The surface this binder covers is an exposed strand, a neighbouring helix and nearby loops on the proteolytic domain of the mitochondrial Lon protease homolog from Phaeodactylum tricornutum. The binder, 82 residues long, meets it with a short strand and two helices. All structures and outcomes here are computed, with nothing measured in a lab.

Target: PLPHGIVMGLAYTSMGGSALYIETQSIRRGLDSEGKTRGGGTLKVTGQLGDVMKESTQIASTVARARLSDIKPESNFFDINDIHMHVPEGATPKDGPSAGVTMVTSMLSLALDRPIRNDLAMTGEVSLTGKVLAVGGIKEKIMGARRAGIKCVILPAANKRDYDEIPDYLKEDLEVHYADTFDKVYEVAFSS

Starting binder: HDDEEEIPMNFRALMRLASAIIERYRARGEQYERDGADPALVAEARDDEREVRELKRKFRRYFARMRALTGDDDDDDGAADR

Predicted starting complex, target first:
Amino acid sequence: PLPHGIVMGLAYTSMGGSALYIETQSIRRGLDSEGKTRGGGTLKVTGQLGDVMKESTQIASTVARARLSDIKPESNFFDINDIHMHVPEGATPKDGPSAGVTMVTSMLSLALDRPIRNDLAMTGEVSLTGKVLAVGGIKEKIMGARRAGIKCVILPAANKRDYDEIPDYLKEDLEVHYADTFDKVYEVAFSS
Amino acid sequence: HDDEEEIPMNFRALMRLASAIIERYRARGEQYERDGADPALVAEARDDEREVRELKRKFRRYFARMRALTGDDDDDDGAADR
């Protein structure tokens, strides 16, 4: 199984599509003078970060917090841990937000201490309320997924037409799940 | 180096992001109305705005609970909301 916090995203660059891991790790924060774990957990992000990706990361961290509060309301994971997220180079500015669902999933994998399916990749922009929005480069992303040996992909529901327009030979043996909200991404990713 | 960034996750940062997104949805709905766009688009923008306002309320409750459980070092921006 994949290590916790490791999630494969689909990216599109001028060099074509690729499947790239987003990786997160956490470190428990230290204690204050009273022996309590300090709050104020932070998120440190490395990799290729334009302004669009920075906002997308902030949105993703917010969605992850909101989802955790629904799934495990007693958890203070994001308050008592510092998180390091690495977002690999490969996304263009136009494709930067498309890692949103991947980032949310990565952070939840850490917070829930659960890996995701290891034959899965995903792409999708996530709104602050958890909607999954259409992205570009679907054909190239599918080709990248195939090159990486991925058998299952999550795509935004709004991109169904883009996927349907891909030649059939590129879609063989590929399981596709369409998501209009992050709830669907969660169901697929954590269906161990 | 410029390929490294700390993304704020504290209460103040989350509230600021939510407020910016609320304004973005509000402005989008107004633009749709001015342009005579499909009423469904206007309704969607207004629903999105309402949902983000509810998210803000959810976070206020969440962070109040978390302060009881932690050392409380991360909520430096509470003074701005007083």

Each variant is built on the running best and compared with it. Edited positions always belong to the binder.

Q: E5, in the binder's strand, pairs its backbone with target V45 and forms a salt bridge with K54. In which direction does E5Y shift predicted affinity?

A: Upward, and Y5 is carried forward. The tyrosine keeps the pairing, lies against target V45, L49 and K54, and hydrogen-bonds to T57 and the K54 backbone. Covering this partly nonpolar patch seems worth more than the salt bridge.

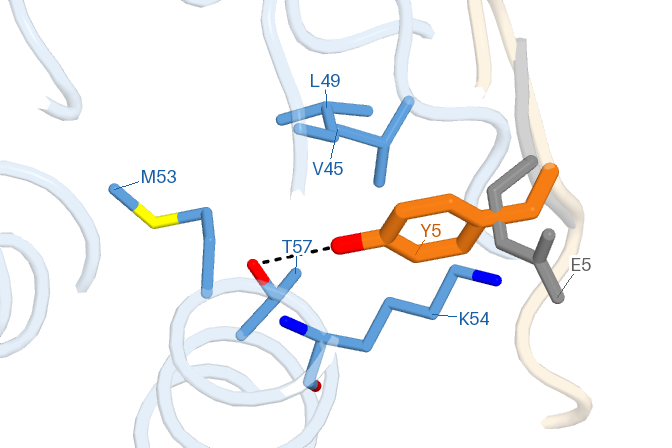
E5Y, with the old side chain gray, the new one orange and target V45, L49, K54 and T57 blue. The close-ups each come from a single predicted structure, whose polar contacts are dashed; the discussion ignores those that don't recur across predictions.

Q: R24, in the first helix, forms a salt bridge with target E55. Is R24I predicted to strengthen or weaken binding?

A: To weaken it greatly. Isoleucine finds no lasting contact, probably because it is too short to reach E55 and has no charge to offer.

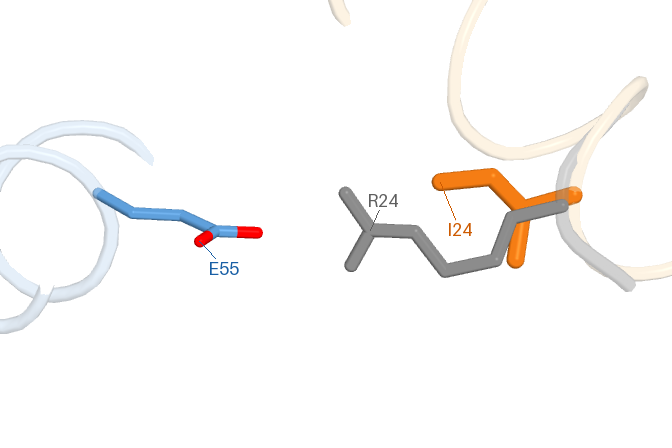
R24I beside target E55.

Q: Loop residue N10 grazes target G39, G40 and G41. With N10D present, would the binder be predicted to bind more poorly?

A: No, about as well as before, and the edit is not kept. Aspartate, similar in size, rests against target G40, which has no side chain to answer its charge.

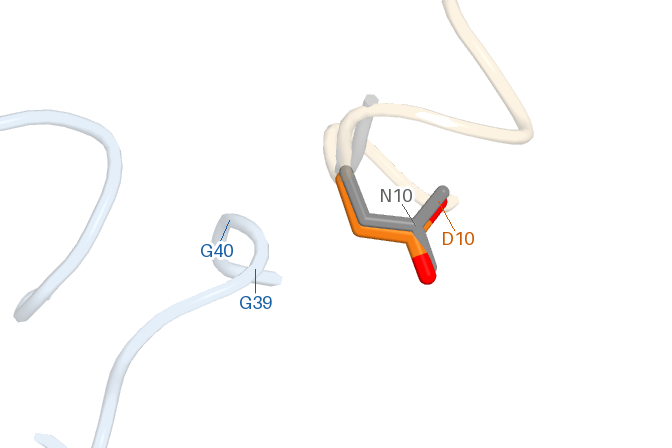
N10D near target G39 and G40.

Q: R24 pairs with target E55, and K58, in the second helix, with target D70. Would R24H with K58Y leave predicted binding unaffected?

A: No, it drops sharply, and the binder cannot be placed reliably. Both edits remove a positive charge facing an acid. Losing R24 could be enough, so the cost of K58Y is unknown.

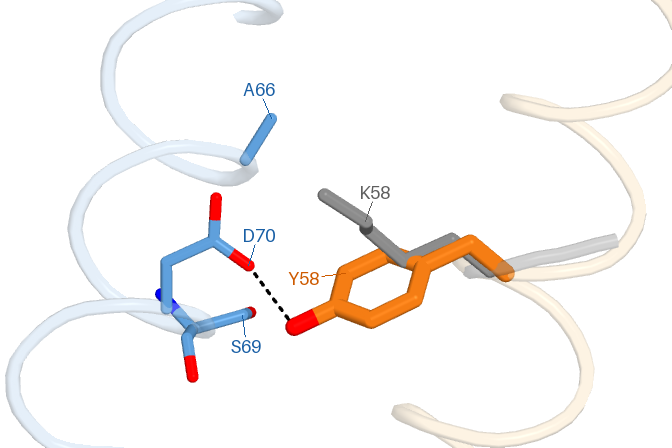
K58Y with target A66, S69 and D70.

Q: D2 brushes target G47, E6 touches K44, I7 contacts L43, T57 and Q58, and V52 sits against L128. How do D2P, E6V, I7V and V52S alter the modelled interaction?

A: It is greatly diminished. P2 loses touch, V6 shifts to target T42, V7 no longer reaches T57, and S52 leaves L128. Smaller side chains at 7 and 52 plausibly cover too little, though neither edit is isolated.

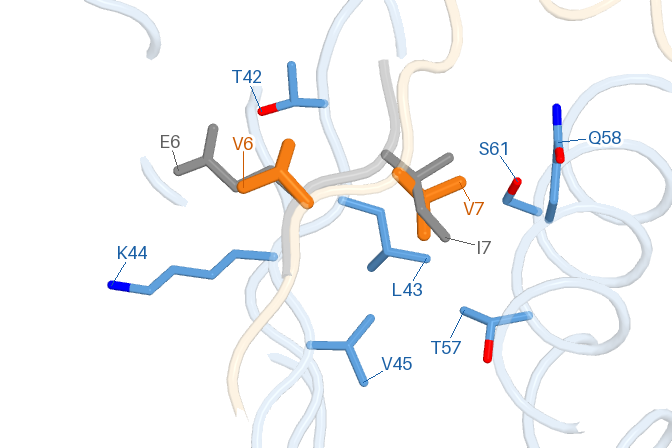
I7V and E6V near target T42, L43, K44, T57 and Q58.

Q: Y5 covers target V45, L49 and K54, while A20, in the first helix, makes no lasting contact. Which way do Y5I and A20R move predicted affinity?

A: Upward, and both are carried forward. I5 gives up the tyrosine's side-chain hydrogen bonds but covers the same patch. R20 adds a salt bridge to target E55 and a hydrogen bond to Q58. These are a likely source of the gain, but the edits are not tried separately.

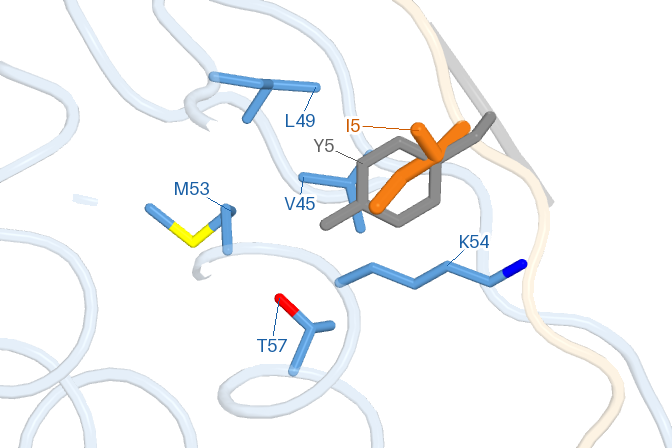
Y5I among target V45, L49, K54 and T57.

Q: L55, in the second helix, leans on target L128. Is L55F expected to strengthen or weaken binding?

A: To weaken it. The ring adds contacts with target T62 and A66, yet binder R20 loses its salt bridge and binder E51 trades T129 for K131. The extra bulk may nudge the helices out of position.

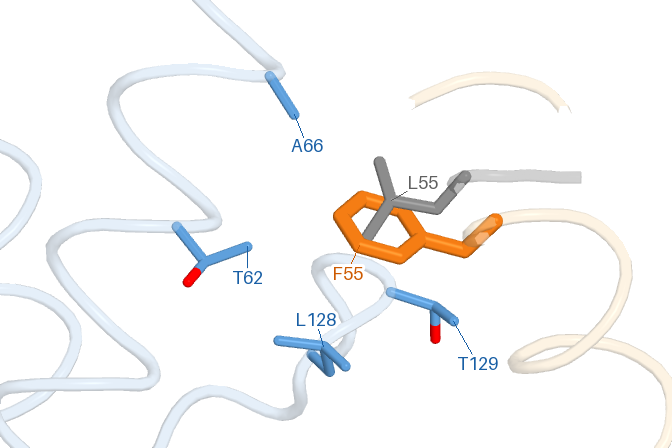
L55F with target T62, A66, L128 and T129.

Q: D2 touches target G47, R20 holds E55 and Q58, V52 meets L128, and M66 skims the region around N76. Would D2P, R20A, V52S and M66L make a poorer binder in the prediction?

A: Yes, a much poorer one. L66 settles against target E74, S75 and N76, but A20 reaches nothing, and P2 and S52 make only glancing contacts. The losses at 20 and 52 are plausible causes.

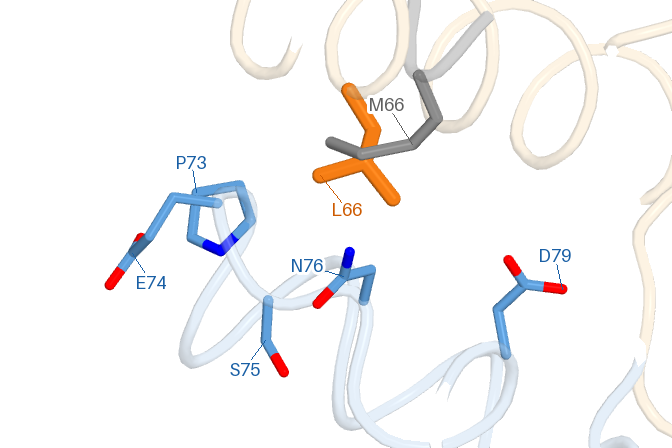
M66L near target E74, S75, N76 and D79.

Q: R24 pairs with target E55, Y25 grazes S127, binder R65 hydrogen-bonds to the target P73 backbone, and D72 brushes K36 and T37. Is predicted binding unaffected by R24A, Y25T, R65W and D72E?

A: No, it falls steeply, with no dependable binding arrangement. Removing R24 again may suffice, which leaves the other edits unjudged.

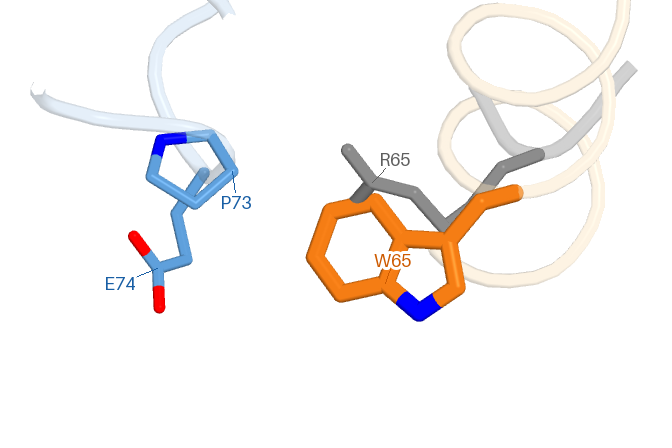
R65W beside target P73 and E74.

Q: D74 and A79, in the binder's tail, have no lasting target contacts. What do D74F and A79L do to the modelled interaction?

A: They leave it essentially unaltered and are not kept. F74 reaches target G39 and D79, while L79 stays free. Contact from a probably flexible tail seems to add little.

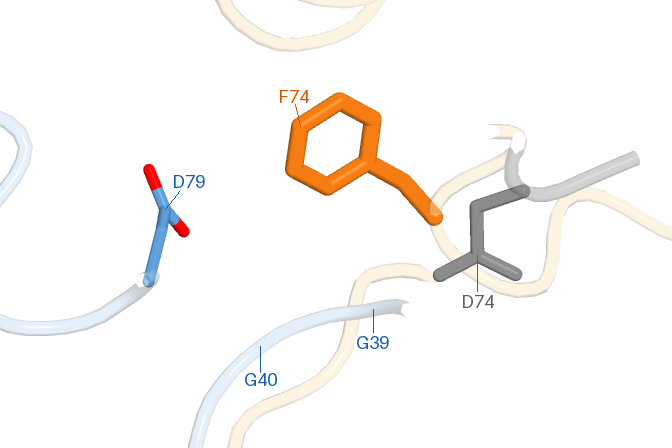
D74F near target G39, G40 and D79.

Q: I7 pairs with target L43 and touches T57 and Q58, L14 meets T62 and R65, E51 meets T129, and D72 grazes K36 and T37. Where do I7F, L14Y, E51L and D72I take predicted affinity?

A: Upward, and all four are carried forward. F7 spans target L43, V45, K54, T57 and Q58, bridging strand and helix. Y14 adds a hydrogen bond to S61, L51 stays on T129, and I72 lies against T37 and D79. Fuller burial probably helps, though no single edit can be credited.

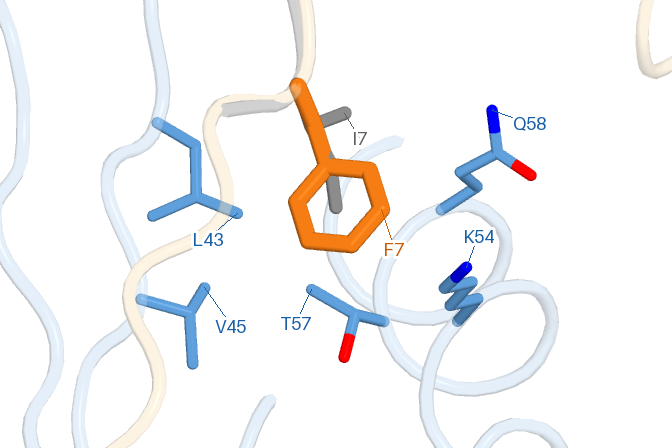
I7F among target L43, V45, K54, T57 and Q58.

Q: F7 sits between the target's strand and helix, E44 grazes target K131, D48 forms a salt bridge with it, and L55 touches L128. Are F7W, E44R, D48A and L55R predicted to strengthen or weaken binding?

A: To weaken it greatly, leaving the binder's placement uncertain. Tryptophan may be too large, both acids near target K131 are gone, and a charge now faces nonpolar L128. Any of these could be responsible.

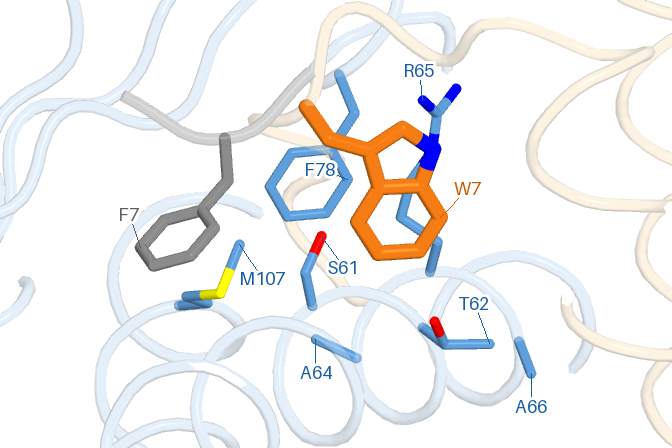
F7W overlaid on the earlier design's pose, with target S61, T62, R65 and F78.

Q: G78, in the tail, makes no lasting target contact. Would G78D be expected to make a poorer binder?

A: No, one about as good, and the edit is not kept. The aspartate also stays clear of the target.

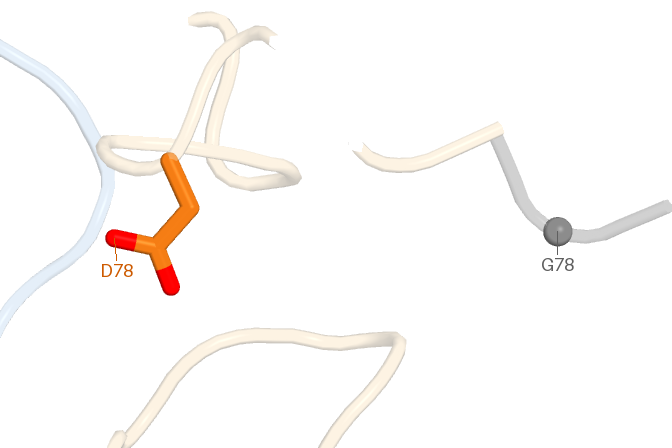
G78D, with the old binder overlaid on the new pose and no target residue close enough to draw.

Q: Loop residue M9 nestles among target G41, T42, L43 and I83, L17 meets Q58 and I59, R20 holds E55 and Q58, and V52 touches L128. Would M9W, L17F, R20L and V52K leave predicted binding unaffected?

A: No, it drops sharply, and no trustworthy complex emerges. Crowding at 9 and 17, the lost salt bridge and a lysine beside target L128 are all possible reasons.

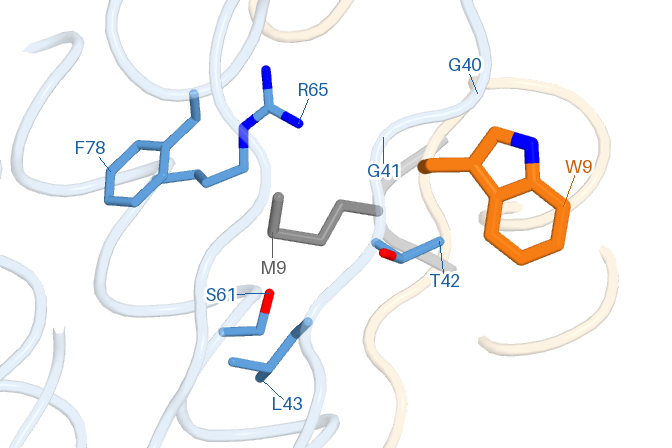
M9W overlaid on the earlier design's pose, with target G41, T42, L43 and R65.

Q: D2 and D3 contact target G47, E4 forms a salt bridge with K44, and Y14 hydrogen-bonds to S61. How do D2R, D3N, E4A and Y14F alter the modelled interaction?

A: It is greatly diminished. N3 keeps its backbone bond to target G47, but R2 loses contact, A4 loses the salt bridge, and F14 retains only T62. Removing three acids and the tyrosine hydroxyl may each contribute.

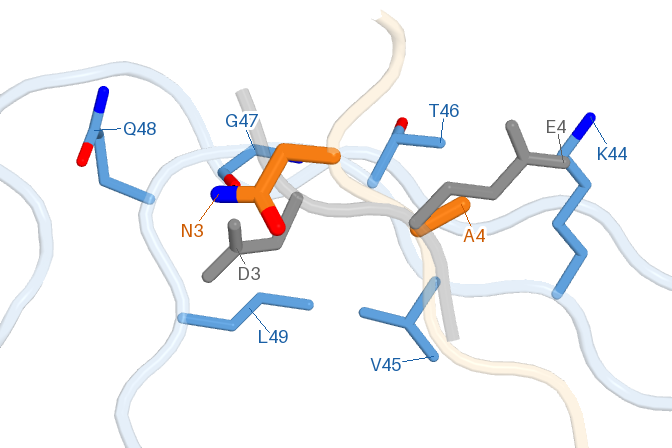
D3N and E4A along target K44, T46, G47 and L49.

Q: D2 touches target G47, E6 meets K44, Y14 contacts S61, T62 and R65, and V52 meets L128. In which direction do D2P, E6V, Y14H and V52T shift predicted affinity?

A: Neither, and they are not kept. H14 hydrogen-bonds to target T62 and R65, perhaps standing in for tyrosine. V6 touches T42 and K44, while P2 and T52 only skim the target. Since D2P and E6V are tolerated here, the earlier losses involving them more likely come from accompanying edits.

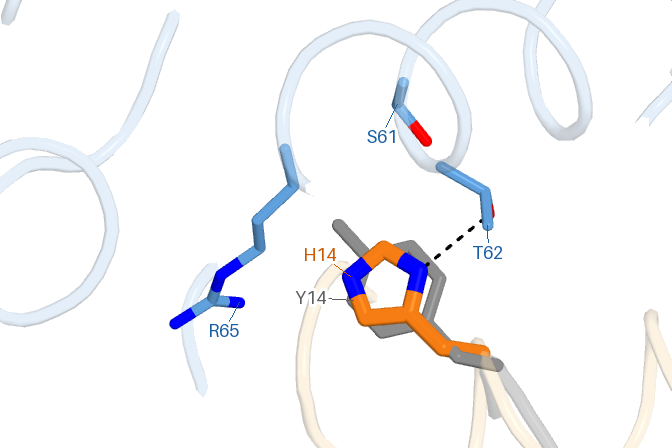
Y14H with target S61, T62 and R65.

The overall best carries E5I, I7F, L14Y, A20R, E51L and D72I. It is predicted to bind far better than the start, with a confidently modelled interface.

Final binder: HDDEIEFPMNFRAYMRLASRIIERYRARGEQYERDGADPALVAEARDDERLVRELKRKFRRYFARMRALTGIDDDDDGAADR

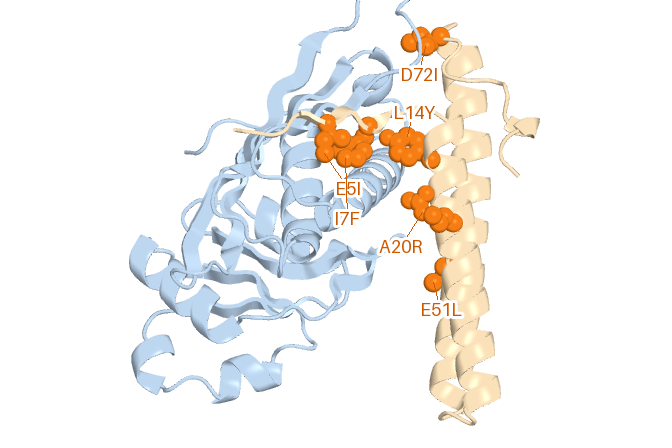
The final complex, with the target pale blue, the binder pale orange and side chains that differ from the start as orange spheres.

The predictions favor a binder strand paired with target L43, V45 and G47, carrying a large uncharged side chain at 5 and phenylalanine at 7, followed by M9 against target L43 and I83. Along the target helix, they favor a hydrogen-bonding ring at 14, leucine at 17, and arginines at 20 and 24 facing E55. R24 has the clearest support, since replacing it alone is very costly.

Around target L128, the favored side chains are moderate in size and nonpolar: binder I21, V52 and L55, with threonine tolerated at 52. Binder E4, D48 and K58 complement target K44, K131 and D70, although none is tested alone. The predictions argue against removing R24 or enlarging L55 and, less directly, against serine at 52 or charges beside target L128. The edits tried at 10, 74, 78 and 79 make little predicted difference.